# Fitting a minibinder to ribosomal protein bL17

A phenylalanine at the end of a helix marks this site on bL17, a protein of the bacterial large ribosomal subunit. Leucines, an asparagine and several lysines lie around it. The binder is a 75-residue miniprotein that meets the site with two helices.

Target sequence: MRHKVKRKKLNMQRDHRKALLRNLATSIILFENVKTTSAKAKQVRPIVERLITKAKTKDTVTAIRQIERVVFDDKAGKKLIEVLKDRYKDRPGGYTRIIKLGHRAGDAAEMVQIQLV

Starting binder: HESEEEERERRIEEQMEIEIRWLQEFRQHLRRELERNRDNEEFREDLEEQLEQAEEYLREIREKLAERMRRRAAQ

Folding the sequences together gives this model.
């Protein structure tokens, strides 16, 4: 009983964590400037960097298919192909920047701003 | 007819309008996710934070678009 309940809770947390990171990656693509915790920014940064690399390096059909597996929103995929691919075509990498914002008053979490460069 | 600068400004404004529509649809996605996950307090809190930022960014980009349109109309 206890193991089954704990395992179910951990699986739900993992699934929700994946959805959170997908939504956060979408936000970064669409807003280009997002405030979040340092921990979440470190986890999402490689996801966003890879999405931009896919948009730049793959043919359009392949890029769309692979991007749509990561983001839930086809609008972020459209922005990657139609706007960001061209913006970063001359940049080999490092498409994001993280700026420390200090600690949030409520829970004292370390807050950062993650931006597209 | 228009200078290159005026045409560039109009294209920037058109792209901002497109992105506002993309953001509005993402905001609706976050609202639907929030509704589906009301029973999970931690995930709900994360979704509420993301939705708040979506609302803040929509306000900011709309204000920027409105200011750019006013400047262009004043010229």
């Amino acid at each position: 009983m206890r193991h089954k309940v704990k395992r179910k809770k951990l699986n739900m947390q993992r699934d929700h964590r994946k959805a959170l990171l997908r939504n956060l990656a979408t936000s970064i693509i669409l807003f280009e400037n997002v405030k979040t915790t340092s921990a979440k920014a470190k986890q999402v940064r490689p996801i966003v960097e890879r999405l931009i690399t896919k948009a730049k390096t793959k043919d359009t059909v392949t890029a769309i298919r692979q991007i749509e597996r990561v983001v839930f929103d086809d609008k972020a995929g459209k922005k990657l192909i139609e706007v960001l691919k061209d913006r970063y075509k001359d940049r080999p990498g490092g498409y994001t920047r993280i700026i420390k914002l200090g600690h949030r008053a409520g829970d004292a979490a370390e807050m950062v701003q993650i931006q597209l460069v | 007819h228009e200078s290159e600068e005026e045409e560039r400004e109009r294209r920037i404004e058109e792209q901002m309008e497109i992105e506002i529509r993309w953001l509005q649809e993402f905001r609706q996605h976050l609202r639907r996710e929030l509704e589906r996950n009301r029973d999970n307090e931690e995930f709900r809190e994360d979704l509420e934070e993301q939705l708040e930022q979506a609302e803040e960014y929509l306000r900011e980009i709309r204000e920027k678009l409105a200011e750019r349109m006013r400047r262009r109309a004043a010229q």

All structures are computed, and each reported effect reflects how a modelled interface scores, not a measurement. Every design makes substitutions in the template, the best binder so far, and is compared with it.

## Y57E

Binder Tyr57, in the second helix, rests against target Phe31. Can glutamate take its place?

Prediction: The design scores far below the template and has no reliable placement on the target. A charged carboxylate is probably a poor substitute for an aromatic ring against Phe31.

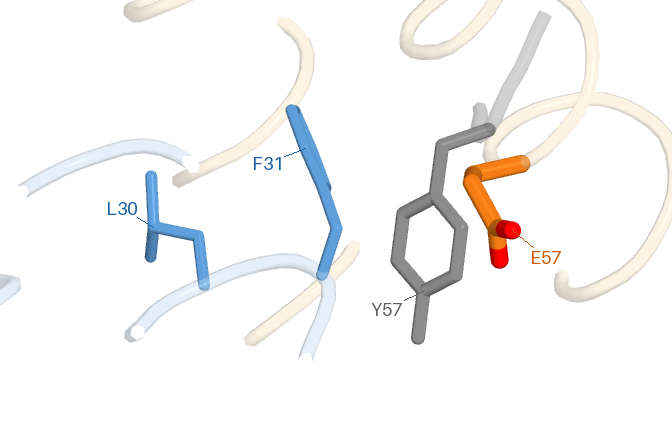
Y57E near target Leu30 and Phe31, with the old side chain gray, the new one orange and target residues blue. Here and below, any dashes link polar atoms that lie close in one sampled model; the text follows the consensus of the predictions, so the two can differ.

## F26L

Binder Phe26, in the first helix, touches target Asn23, Thr26, Ser27, Leu30 and Phe31. What happens with leucine there?

Prediction: It scores far below the template, leaving the docking uncertain. Leucine is hydrophobic too, but probably lacks the reach and flat face to cover this patch.

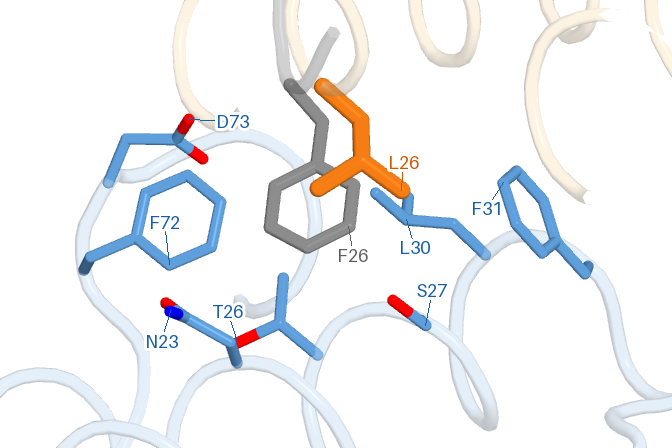
F26L among target Asn23, Thr26, Ser27, Leu30 and Phe31.

## F26L+L30F+Q53T

Here F26L is joined by substitutions at binder Leu30, which touches target Asn23, and binder Gln53, which lies against target Lys35 and hydrogen-bonds to its backbone. How does the combination fare?

Prediction: The score falls far below the template's, with no dependable arrangement. F26L does this alone, so we learn only that the other substitutions do not rescue it.

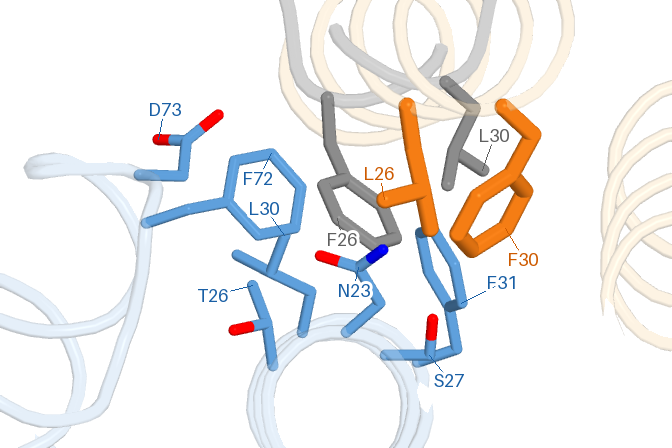
F26L and L30F near target Asn23, Leu30 and Phe31.

## E19N

Binder Glu19, in the first helix, forms a salt bridge with target Lys79. Will neutral asparagine serve?

Prediction: This design scores below the template. Asn19 makes no lasting contact, and binder Trp22 loses touch with target Lys78. The missing charge pair is the likely cost.

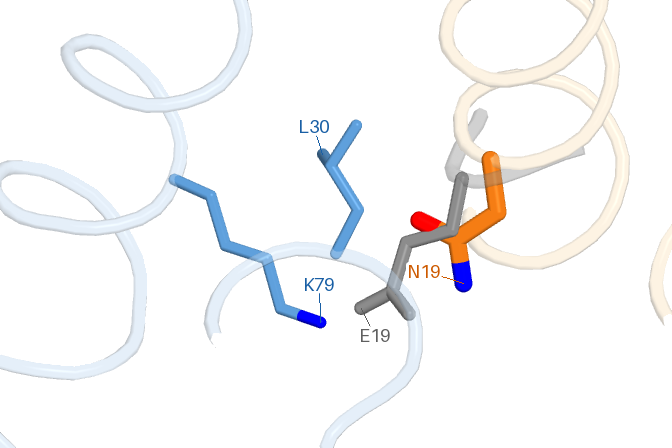
E19N near target Leu30 and Lys79.

## N40A

In the binder's loop, Asn40 touches and hydrogen-bonds to target His16. What does alanine do?

Prediction: It scores above the template, and N40A is carried forward. Ala40 only grazes His16, so the contacts do not explain the gain.

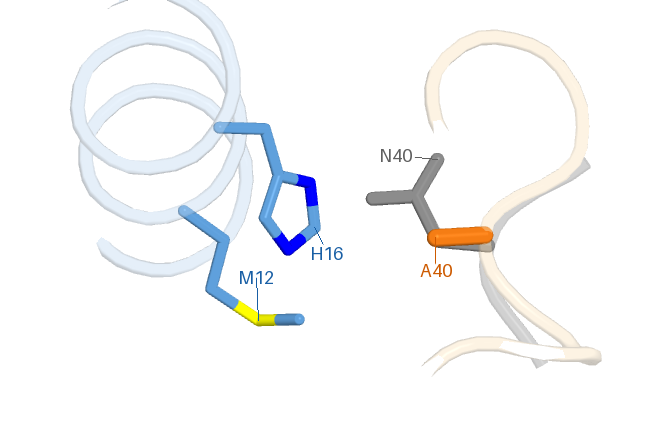
N40A near target Met12 and His16.

## A54E

Binder Ala54, in the second helix, sits against target Phe31. How does glutamate compare?

Prediction: Far below the template is where it scores, and its placement is unreliable. Glutamate probably crowds Phe31 and puts a charge where water cannot easily reach it.

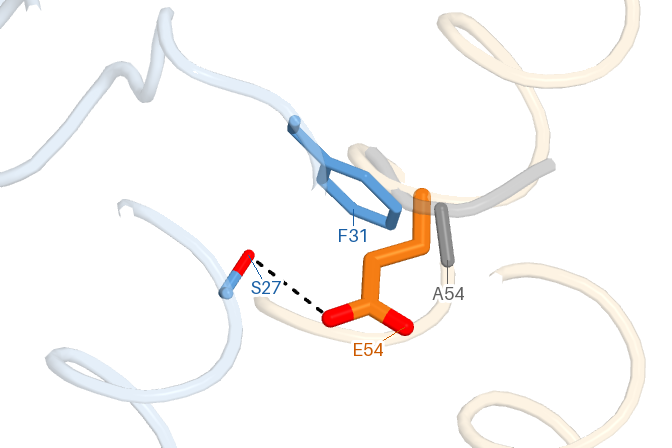
A54E beside target Ser27 and Phe31.

## W22Y

Binder Trp22, in the first helix, lies against target Leu30, Lys75, Lys78 and Lys79. Can tyrosine do the same job?

Prediction: The design scores far below the template. Tyr22 keeps Leu30 and Lys75 but loses Lys78 and Lys79, and binder Leu23 slips off target Leu30. New hydrogen bonds elsewhere do not compensate. Tryptophan's broader ring system seems needed to span the lysines' hydrocarbon stems.

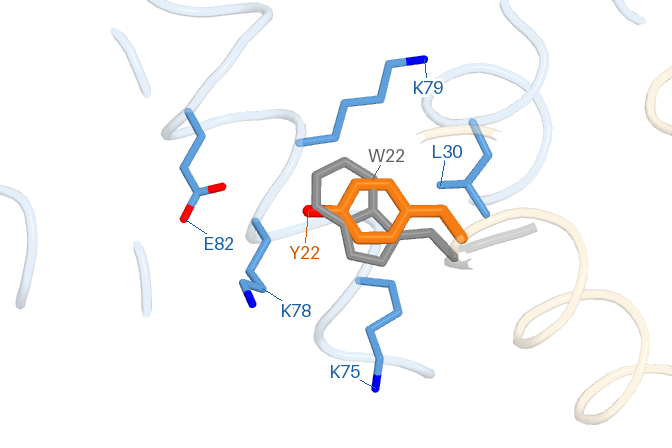
W22Y among target Leu30, Lys75, Lys78 and Lys79.

## Q53M

Binder Gln53 reaches from the second helix to target Lys35, in a strand, and bonds to its backbone. What changes with methionine?

Prediction: It scores below the template. Met53 settles on target Val34 instead, while binder Gln50 gains a hydrogen bond to target Asn23. Losing the backbone bond, which methionine cannot replace, probably outweighs both.

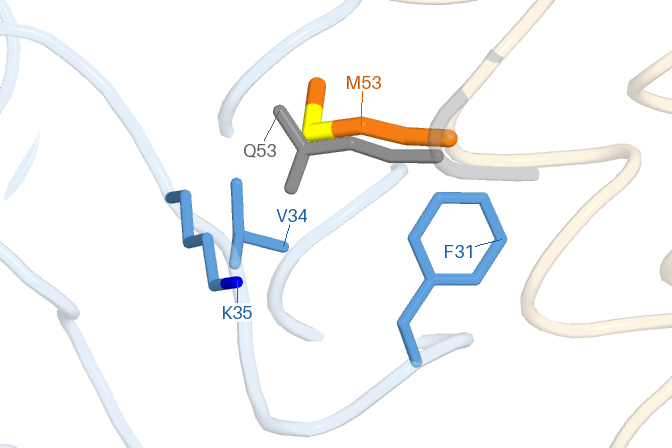
Q53M near target Phe31, Val34 and Lys35.

## E19S

Binder Glu19 pairs with target Lys79 but also lies near the like charge of target Glu32. How does serine fare?

Prediction: Serine scores below the template. It has no persistent contact, and binder Gln50 leaves target Asn23, although binder Phe26 gains target Phe72. As with asparagine, the lost salt bridge appears to matter more than any repulsion relieved.

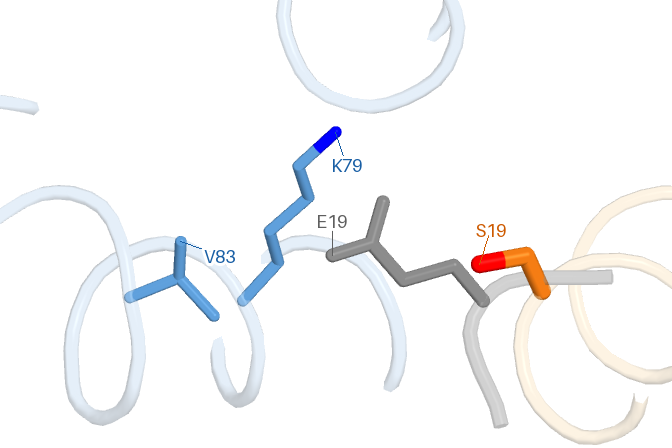
E19S near target Lys79 and Val83.

## R11K

Binder Arg11, in the first helix, makes no regular contact with the target. Does lysine make a difference?

Prediction: The design scores level with the template, which stays. Lys11 keeps the charge and likewise remains clear of the interface.

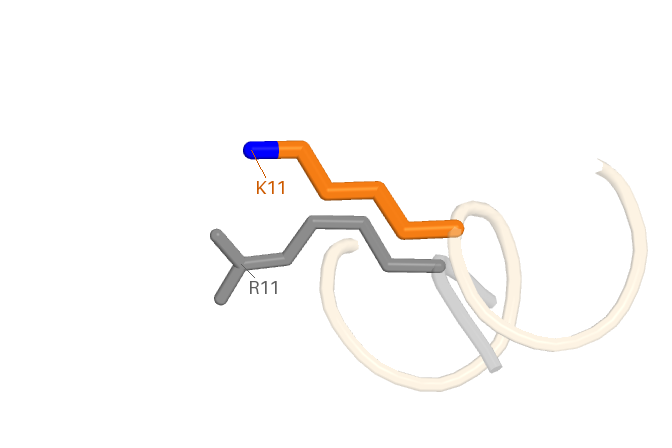
R11K, with no target residue close enough to draw.

## E33Q+E49S+Q50L

Binder Glu33, in the first helix, brushes target Asn23 and Phe72. In the second, binder Glu49 forms a salt bridge with target Arg104, and binder Gln50 touches target Asn23. What follows when all three change?

Prediction: This design scores far above the template and replaces it. Gln33 hydrogen-bonds to Asn23 as binder His29 gives up its own bond there. Leu50 lies against Asn23, Ser49 loses the salt bridge and skims target Lys35, and binder Gln53 gains target Phe31. A neutral, more hydrophobic setting may suit Asn23, but no single substitution can be credited.

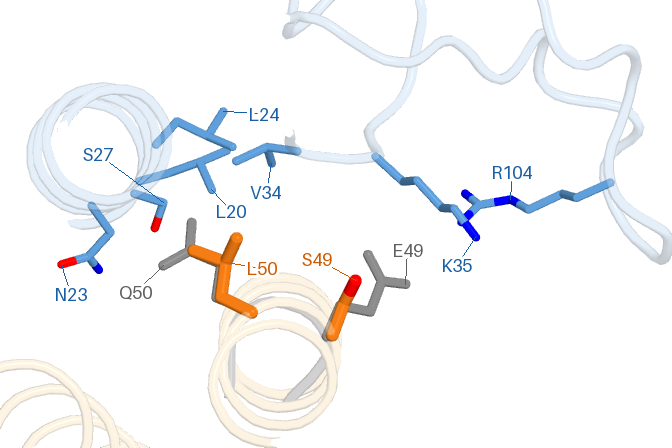
Q50L and E49S near target Leu20, Asn23, Leu24, Lys35 and Arg104.

## L23A

Binder Leu23, in the first helix, contacts target Leu30 and Phe31. What is the effect of alanine?

Prediction: The score rises above the template's, so L23A is kept. Ala23 scarcely reaches Phe31, and binder Glu19 and Gln53 lose packing against target Lys79 and Phe31, respectively. Relief of crowding is possible, but the contacts do not account for the gain.

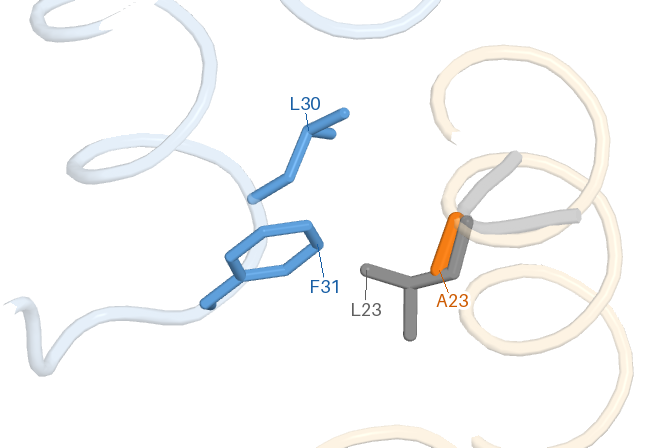
L23A beside target Leu30 and Phe31.

## A40Q

Binder Ala40 just grazes target His16. What does the longer glutamine bring?

Prediction: It scores about even with the template and is not adopted. Gln40 reaches target Met12 and His16, while binder Glu25 comes near the like charge of target Asp73. Extra contact from this loop position seems to add little.

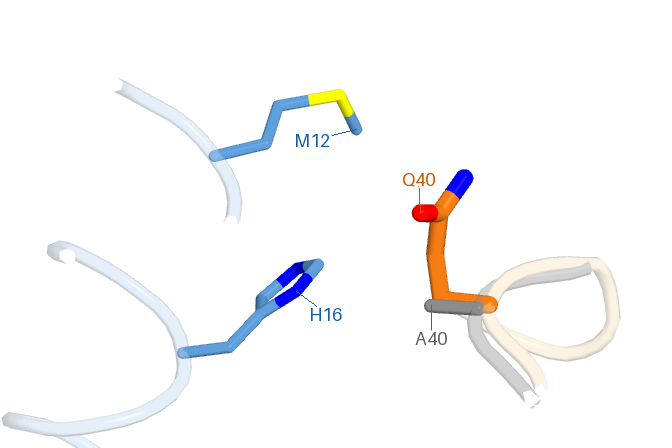
A40Q beside target Met12 and His16.

## L50F

Binder Leu50 rests on target Asn23. How does phenylalanine compare?

Prediction: The two score alike, and leucine stays. Phe50 covers target Leu20 and Leu24 as well as Asn23, suggesting room for a ring but no need for one.

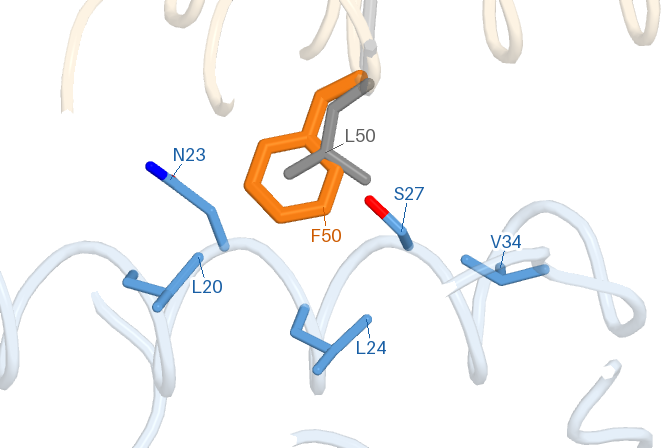
L50F near target Leu20, Asn23 and Leu24.

## W22E+F26Y+D46Y

Binder Trp22 spans target Leu30 and the nearby lysines, and binder Phe26 covers the patch from target Asn23 to Phe31. Binder Asp46 touches target Leu20 and forms a salt bridge with target Lys40. What do these substitutions do together?

Prediction: Together they score far below the template. Glu22 retains only Lys75, Tyr26 adds hydrogen bonds to target Asn23 and Ser27, and Tyr46 touches Leu20 and Lys40 without the salt bridge. Binder Glu19 also loses its bridge to target Lys79. Given W22Y, removing tryptophan is a plausible cause, though it is not isolated here.

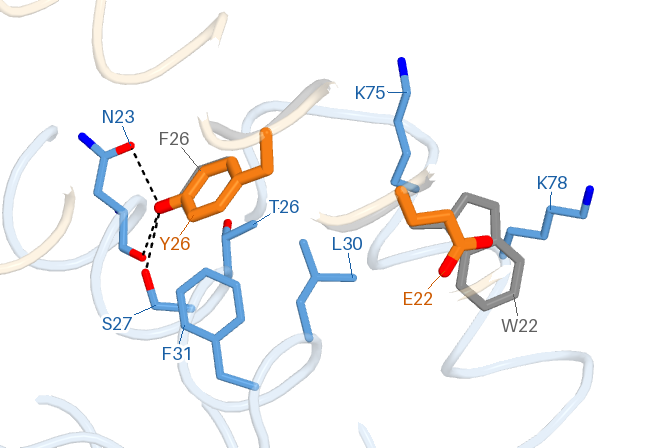
F26Y and W22E near target Asn23, Ser27, Leu30, Phe31 and Lys75.

## F43Y

Binder Phe43, in the second helix, lies on target His16, Ala19 and Leu20. Does an added hydroxyl matter?

Prediction: The design scores on a par with the template, which is retained. Tyr43 keeps those contacts, and both it and binder His29 hydrogen-bond to target Asn23. The new bonds may merely replace bonds to water.

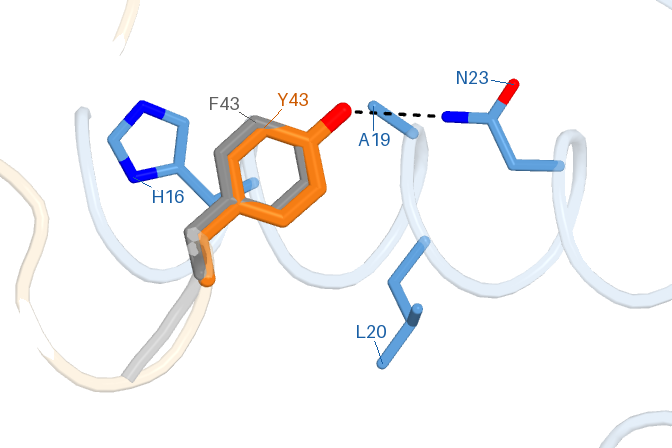
F43Y among target His16, Ala19, Leu20 and Asn23.

## E25Q

Binder Glu25, in the first helix, lies along target Lys75 and forms a salt bridge with it. What happens without the charge?

Prediction: The score is essentially unchanged, and the template stands. Gln25 still lies along Lys75, so this salt bridge appears dispensable.

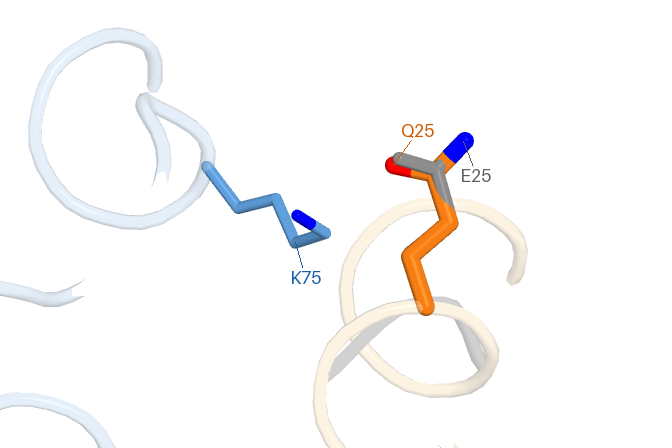
E25Q beside target Lys75.

## What bL17 wants from a binder

The best design carries L23A+E33Q+N40A+E49S+Q50L. It scores far above the starting binder, with a confidently predicted interface.

Final binder: HESEEEERERRIEEQMEIEIRWAQEFRQHLRRQLERNRDAEEFREDLESLLEQAEEYLREIREKLAERMRRRAAQ

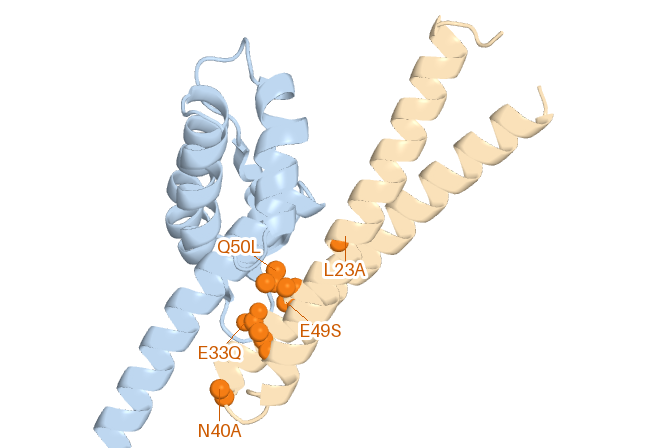
The final complex, with the target pale blue, the binder pale orange and side chains that differ from the start as orange spheres.

The predictions favor an aromatic core: binder Trp22 across target Leu30 and the lysine stems, binder Phe26 on the central helix, and binder Tyr57 against target Phe31. Beside Phe31, they prefer small alanines at binder positions 23 and 54.

Among polar contacts, they favor binder Glu19 paired with target Lys79 and binder Gln53 bonded to the backbone of target Lys35. Binder Gln33, Ser49 and Leu50 are favored as a set. There is latitude at binder positions 25 (glutamate or glutamine), 40 (alanine or glutamine), 43 (phenylalanine or tyrosine) and 50 (leucine or phenylalanine).

The predictions argue against shrinking the core aromatics, placing an acid against target Phe31, or replacing binder Glu19 with a short neutral residue. Added contacts alone do not ensure stronger predicted binding.